# Nanobody design against a CobQ/CobB/MinD/ParA domain protein

The target is a bacterial CobQ/CobB/MinD/ParA nucleotide binding domain-containing protein.

Target sequence: MQSARVTIFAGHYGSGKTSVAVNYALWLKKSHKKVTIADLDIVNPYFRTKDSAQVLKRSGIKLISSDYANSNVDIPAVPGEINAIFDERDAYAVIDVGGDDRGAYALGRYYEQLHRTDAAAYIVVNMYRPLSRDAEATIKIKYEIEAAARIKFSGIINNSNLGNATTASDVMNSLPYAEQISERTGLPIVMTTVQRSLAAELASNIQNIFPIDLEEYEWQK

Starting nanobody, numbered sequentially along the chain: EVQLVESGGGLVQPGGSLRLSCAASGVTFSDYAMGWFRQAPGKGREFVATHYIYNGRSRTNYADSVKGRFTISRDNAGNSVYLQMNSLRAEDTAVYYCLFMPDIAALVSSNNRYWGQGTQVTVSS

The two are predicted to dock like this:
């Protein structure tokens, strides 16, 4: 899979989209000199951004955050810094879109810029979260985000996990759920994220594995 | 081109031991995984053991069916992985395949994992 210059991760709250976005930005940084991550998760920006900000800073990844702006800034008017994402053609960017419609509407204001840019959007799904538990609920969320953000998803990221308690069987049990979403939407399953300790164990069963570290930016070692 | 050479299979009585070796060539190892899978006749490929290195840290994982009996290890140069199989049972009879994943830091497609040709282990009196 070849990376777009701008990659958007979206999904319902609790889907793990922020963890996927951070791990993807770290992966991009191994191959690209300039990487920016923009945090449009309006509901919980402090919880995830602060821990991840230290990891990102040590890795040389620029962070644009809604809580970077003062408390009086309108959340849909994320600072002008986000326009640099679309203007800096030598930089790669990851956009983390919140799971509520306010974060999606904020991104929708950049419709024209997105359509001029080499960009791809992925829906992050997690069978083990109550709000996206089955394929029908996830498909509903997909269309809601597309309408609000004025984007079209290019693929699905199956991030089905139970955190550190995740077993290989848990990942395998999520595959029919992801395939059902793929069939119903016509979107390819672009990657299956797994905790790194499980990647080799699943190698005979899963094609596009994306190994991630679920605890690295939540807990400093 | 990545090449895997497996050895050490054979016929052994129940309770016996064997040591499997898998040597990898043609690649540089930094963040990688190696491991063993097995396939009994008429069955799917089953996970046995893995060893991986990421950011200078290493970990091993074992299938429940082999914990305490099998030990995965590698040489210090990182070019070979071994599977020490002790207290062998009839149900351990299978073709054992070496797995090599040369870059577990990045997205792993089916094209970034390599399998050996397999070595037969037969546990029979």

All structures and binding effects here are computed by a model rather than measured.

## Trial 1: S109A

The predicted annotation for S109A, in the binder's CDR3, is affinity-enhancing. Ser109 only grazes target Gln207 and Asn208, and alanine does the same, so the contacts do not explain the gain. The edit joins the parent sequence, the best design so far.

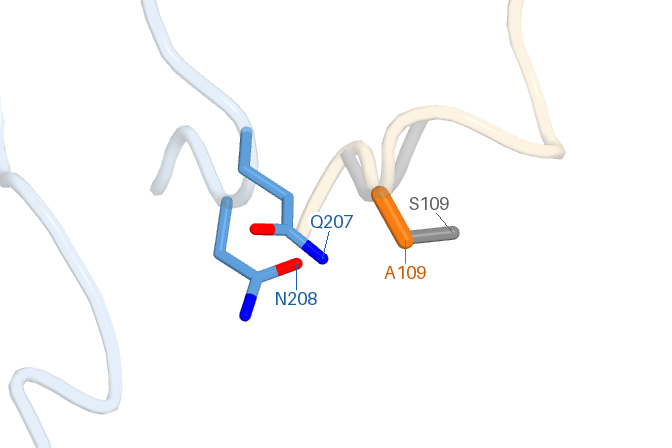
S109A beside target Gln207 and Asn208, with the old side chain in gray, the new one in orange and target residues in blue. The close-ups each come from a single predicted structure, whose polar contacts are dashed; the text goes by what most predictions agree on, which may be fewer bonds.

## Trial 2: L107S

Computationally, the binder carrying L107S in CDR3 binds unfavorably compared with the parent sequence. Leu107 rests against target Met1, Met191, Asn208 and Phe210, a largely hydrophobic patch, whereas serine only brushes Ile209 and Pro211. Next door, binder Val108 loses its backbone hydrogen bond with target Ile209 and its contact with Pro211.

New contacts, from binder Tyr54 to target Asp213 and from Val108 to target Met1, do not compensate. A small polar side chain probably cannot anchor the loop on this patch. Leu107 stays.

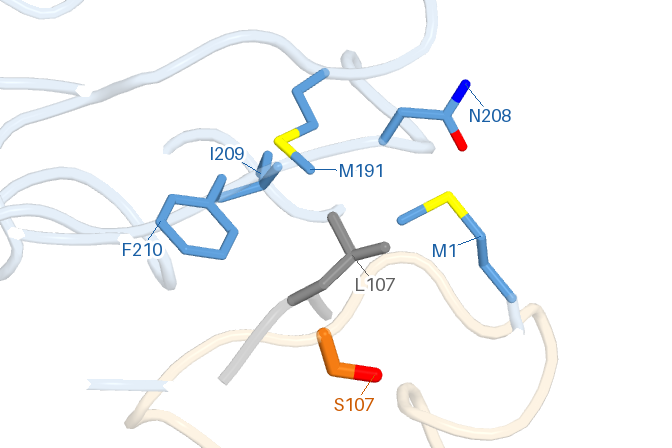
L107S with target Met1, Met191, Asn208, Ile209 and Phe210.

## Trial 3: A105S and S110V

Binding is evaluated for A105S with S110V, both in CDR3, and the pair is predicted to help. Ala105 lies against target Lys30, and serine adds a hydroxyl that hydrogen-bonds to it. At binder position 110, valine preserves the backbone hydrogen bond with target Gln207 and adds packing against that residue.

Either change could contribute, and neither is tested alone. Both are carried forward.

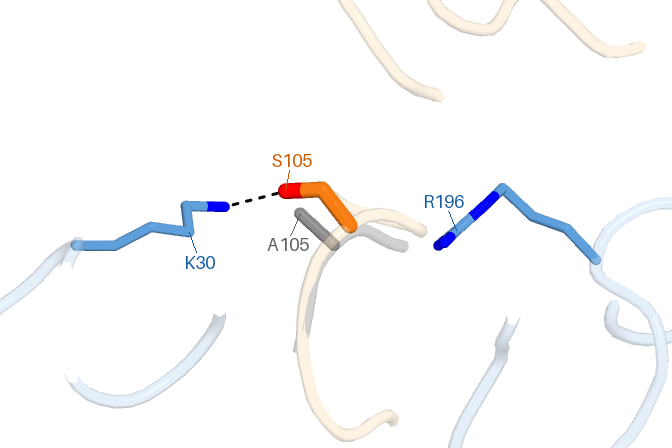
A105S with target Lys30 and Arg196.

## Trial 4: A106G

With A106G in CDR3, the binder is predicted to outperform the parent sequence. Ala106 makes only glancing contact with target Trp27, Ile209 and Pro211, and glycine is similarly peripheral, adding a faint touch on Phe210. Elsewhere, binder Tyr52 gains packing on target Arg196, and binder Ser105 on target Lys30.

Glycine permits backbone angles that alanine disfavors, which may let nearby residues settle closer to the target. The edit is kept.

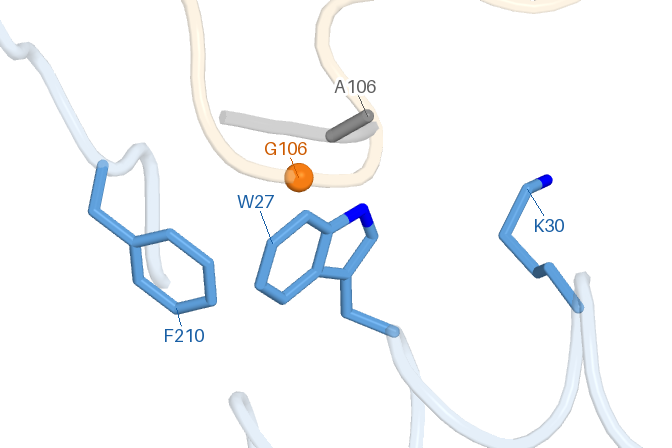
A106G with target Trp27, Lys30 and Phe210.

## Trial 5: R59N

Consider R59N, in CDR2. Relative to the parent sequence, predicted affinity is neither raised nor lowered. Arg59 has no persistent contact with the target, and asparagine only skims target Ser197, so little is lost or gained. The parent sequence is unchanged.

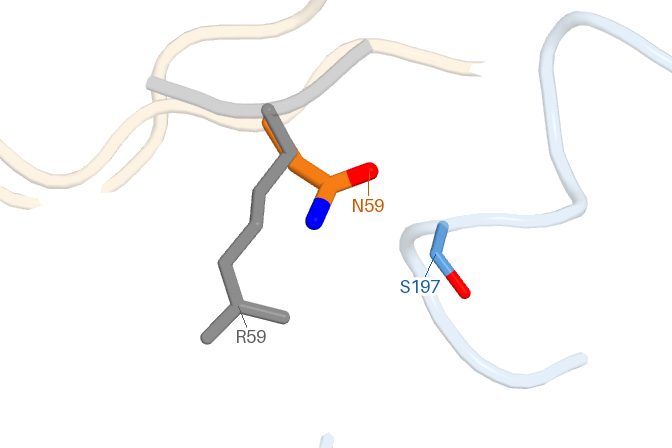
R59N near target Ser197.

## Trial 6: R57L

R57L, within the binder's CDR2, has a neutral influence on modelled binding. Neither arginine nor leucine engages the target consistently, which probably explains why trading a positive charge for a hydrophobic group matters so little. Arg57 remains.

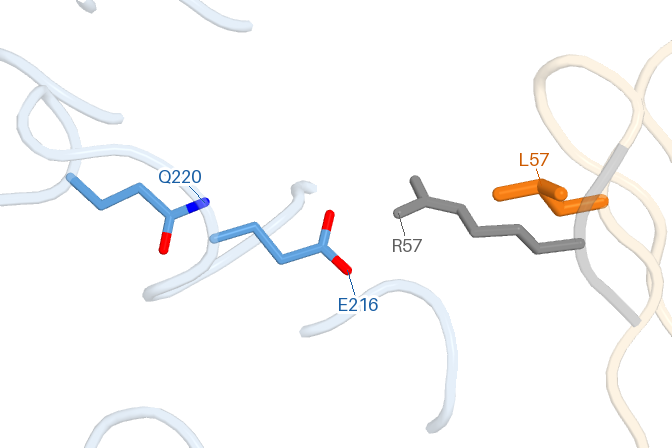
R57L with target Glu216 and Gln220.

## Trial 7: Y52E

Y52E, in CDR2, is annotated as affinity-reducing in the prediction. Tyr52 packs against target Arg196 and Ser197, while glutamate hardly reaches these residues or Trp219. Binder Asn61, in the framework, also loses its hydrogen bond to the target's Ser197 backbone, although binder Arg113 picks up contact with target Ala203.

An acid might seem a natural partner for Arg196, but no salt bridge forms. The broad face of an aromatic ring appears to suit this site better, and Tyr52 is retained.

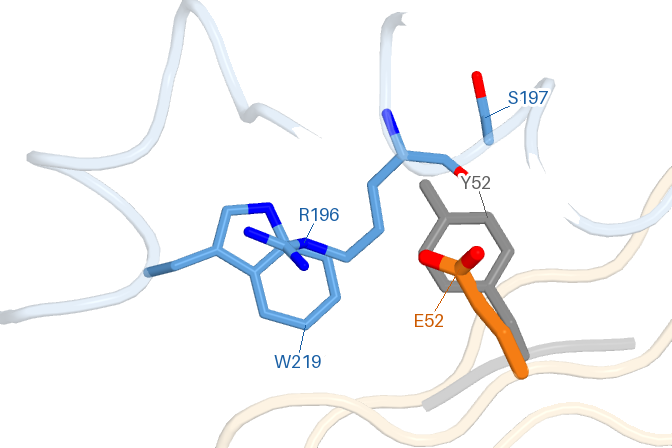
Y52E with target Arg196, Ser197 and Trp219.

## Trial 8: V108G

In the model, the binder carrying V108G in CDR3 binds far less favorably than the parent sequence. Val108 packs on target Pro211 and forms a backbone hydrogen bond with Ile209, but glycine holds no stable contact. Binder Leu107 loses target Asn208, and binder Val110 loses both its hydrogen bond and its packing with target Gln207. Binder Asn111 now bonds to the target's Ile209 backbone and binder Arg113 meets target Ala203, without rescuing the design.

Glycine can make the same backbone bonds as valine, so the likely cause is the missing side chain. Branched valine favors an extended backbone and may hold this whole stretch in register. Val108 stays.

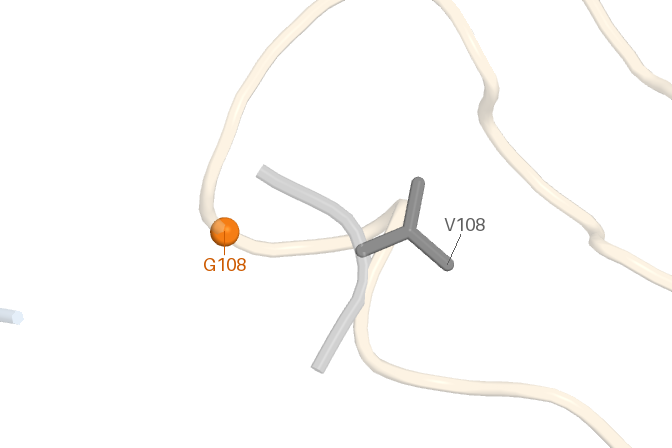
V108G, with the old binder laid onto the new pose and no target residue close enough to be drawn.

## Trial 9: R59N and A109P

Evaluated together, R59N in CDR2 and A109P in CDR3 are predicted to help binding. Binder position 59 has no lasting target contact with either side chain, and Pro109 grazes target Gln207 and Asn208 just as alanine does. The contacts therefore offer no explanation.

R59N alone is neutral on this same parent sequence in trial 5, which points to the proline or to the combination. Proline may stiffen the loop between binder Val108 and Val110, both of which bond to the target backbone. Both edits are carried forward.

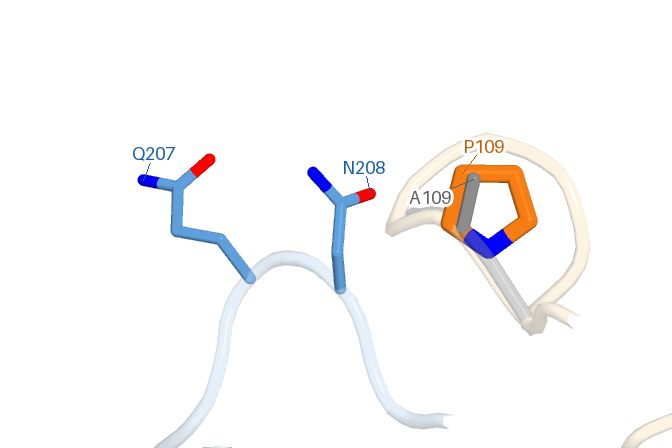
A109P beside target Gln207 and Asn208.

## Trial 10: Y52R and Y54D

Assessed with Y52R and Y54D in CDR2, the binder is predicted to underperform the parent sequence by a wide margin. Both tyrosines pack on target Arg196, with Tyr52 also touching Ser197 and Tyr54 hydrogen-bonding to Arg196. The variant cannot be placed reliably on the target, so its contacts are unknown.

Losing both rings plausibly removes an anchor, and binder Arg52 could repel target Arg196, but the two effects cannot be separated. Neither edit is kept.

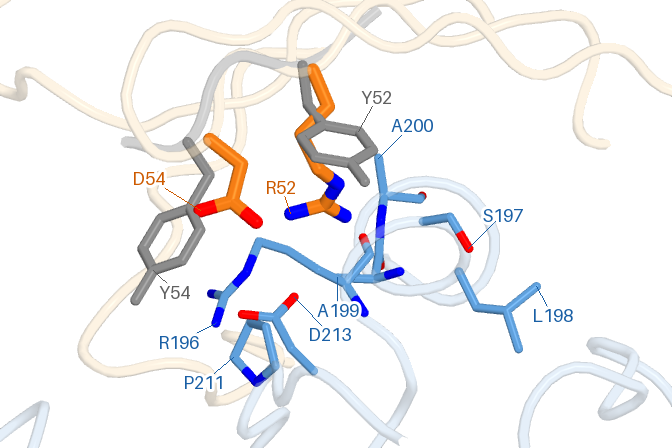
Y52R and Y54D laid onto the earlier design's pose, with target residues including Arg196, Ser197 and Asp213.

## Trial 11: S105E

Consider S105E, in CDR3. Expected affinity is lowered relative to the parent sequence. Glutamate packs on target Lys30, as serine does in the parent sequence, but forms no salt bridge. Meanwhile, binder Asp31 in CDR1 loses its own salt bridge with Lys30, binder Phe37 loses contact with target Ala200, and binder Tyr54 loses its hydrogen bond to target Arg196.

A second, longer acid may crowd a lysine that already has a partner. Ser105 remains.

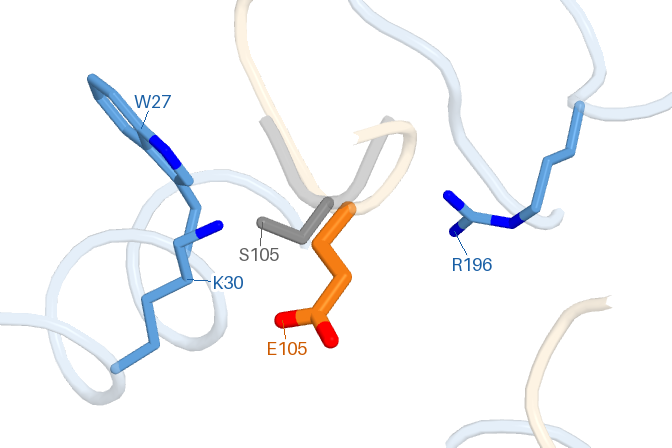
S105E with target Trp27, Lys30 and Arg196.

## Trial 12: Y52F and Y54F

Y52F and Y54F, within CDR2, together have a neutral influence on predicted binding. Phe52 still packs on target Arg196 and Ser197, and Phe54 on Arg196, though Tyr54's hydrogen bond is gone. Read alongside trials 7 and 10, this suggests that the rings matter more than their hydroxyls. The parent sequence keeps its tyrosines.

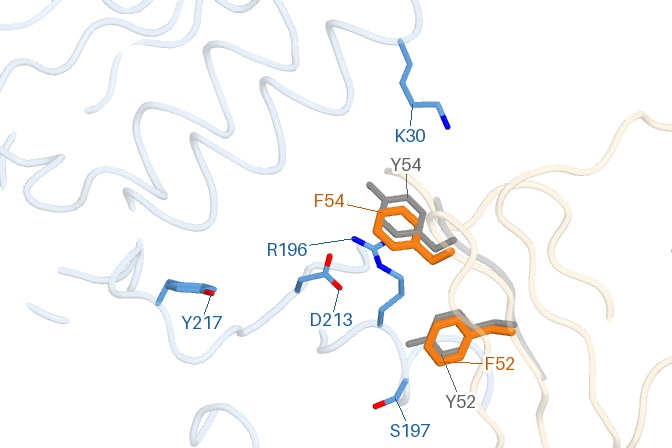
Y52F and Y54F with target Lys30, Arg196, Ser197, Asp213 and Tyr217.

## Trial 13: V110Y

The computed annotation for V110Y, in CDR3, is affinity-neutral. Tyrosine preserves valine's backbone hydrogen bond and packing with target Gln207, and also reaches Ile206. The site seems to have room for a larger side chain without rewarding it. Val110 stays.

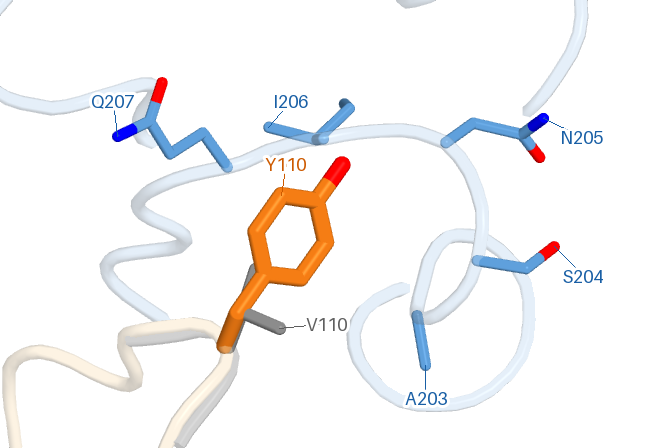
V110Y with target Ala203, Ser204, Asn205, Ile206 and Gln207.

## Trial 14: N59D and R113Y

Computationally, the binder carrying N59D in CDR2 and R113Y in CDR3 binds much less favorably than the parent sequence. Asn59 has no regular target contact, whereas Arg113 hydrogen-bonds to the backbone of target Ala203, Ile206 and Gln207 and packs on Ala203 and Ile209. The variant yields no trustworthy pose.

Arginine's guanidinium group can donate hydrogen bonds to several carbonyls at once, which tyrosine cannot. That makes R113Y the likelier cause, although neither edit is isolated. Both are dropped.

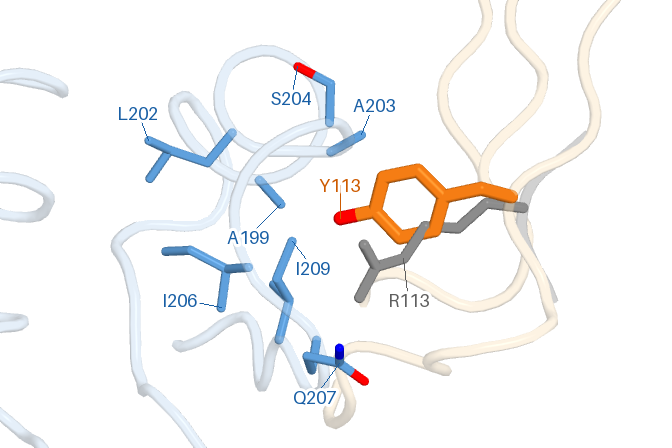
R113Y laid onto the earlier design's pose, with target residues including Ala203, Ile206, Gln207 and Ile209.

## The final design

The best design is the one from trial 9, which differs from the start by R59N, A105S, A106G, S109P and S110V. It is predicted to bind far better than the starting nanobody, with a confidently modelled interface.

Final sequence: EVQLVESGGGLVQPGGSLRLSCAASGVTFSDYAMGWFRQAPGKGREFVATHYIYNGRSNTNYADSVKGRFTISRDNAGNSVYLQMNSLRAEDTAVYYCLFMPDISGLVPVNNRYWGQGTQVTVSS

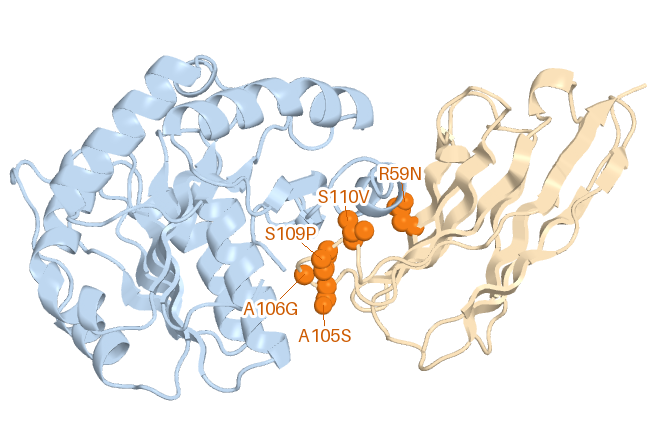
The whole final complex, with the target in pale blue, the binder in pale orange and side chains that differ from the start as orange spheres.

## What this target wants from a binder

The predictions favor a CDR3 that lies along target Gln207 to Pro211. Binder position 107 needs a hydrophobic side chain such as leucine for the patch around target Met191 and Phe210. Binder Val108 and Val110 supply backbone hydrogen bonds, and binder Arg113 appears to fasten the target backbone at Ala203, Ile206 and Gln207. Glycine is favored at binder position 106, and the best design has proline at 109.

At target Arg196, the predictions favor aromatic rings at binder positions 52 and 54, either tyrosine or phenylalanine. Near target Lys30, they favor a small residue such as serine at binder position 105, leaving the salt bridge to Asp31. Binder Phe37, Phe47, Thr50, Leu99, Met101 and Trp115 cover target Ala199 to Ser204, though no trial tests them.

The changes to avoid, as predicted, are serine at binder position 107, glycine at 108, glutamate at 105, charged replacements for the CDR2 rings and probably the loss of Arg113.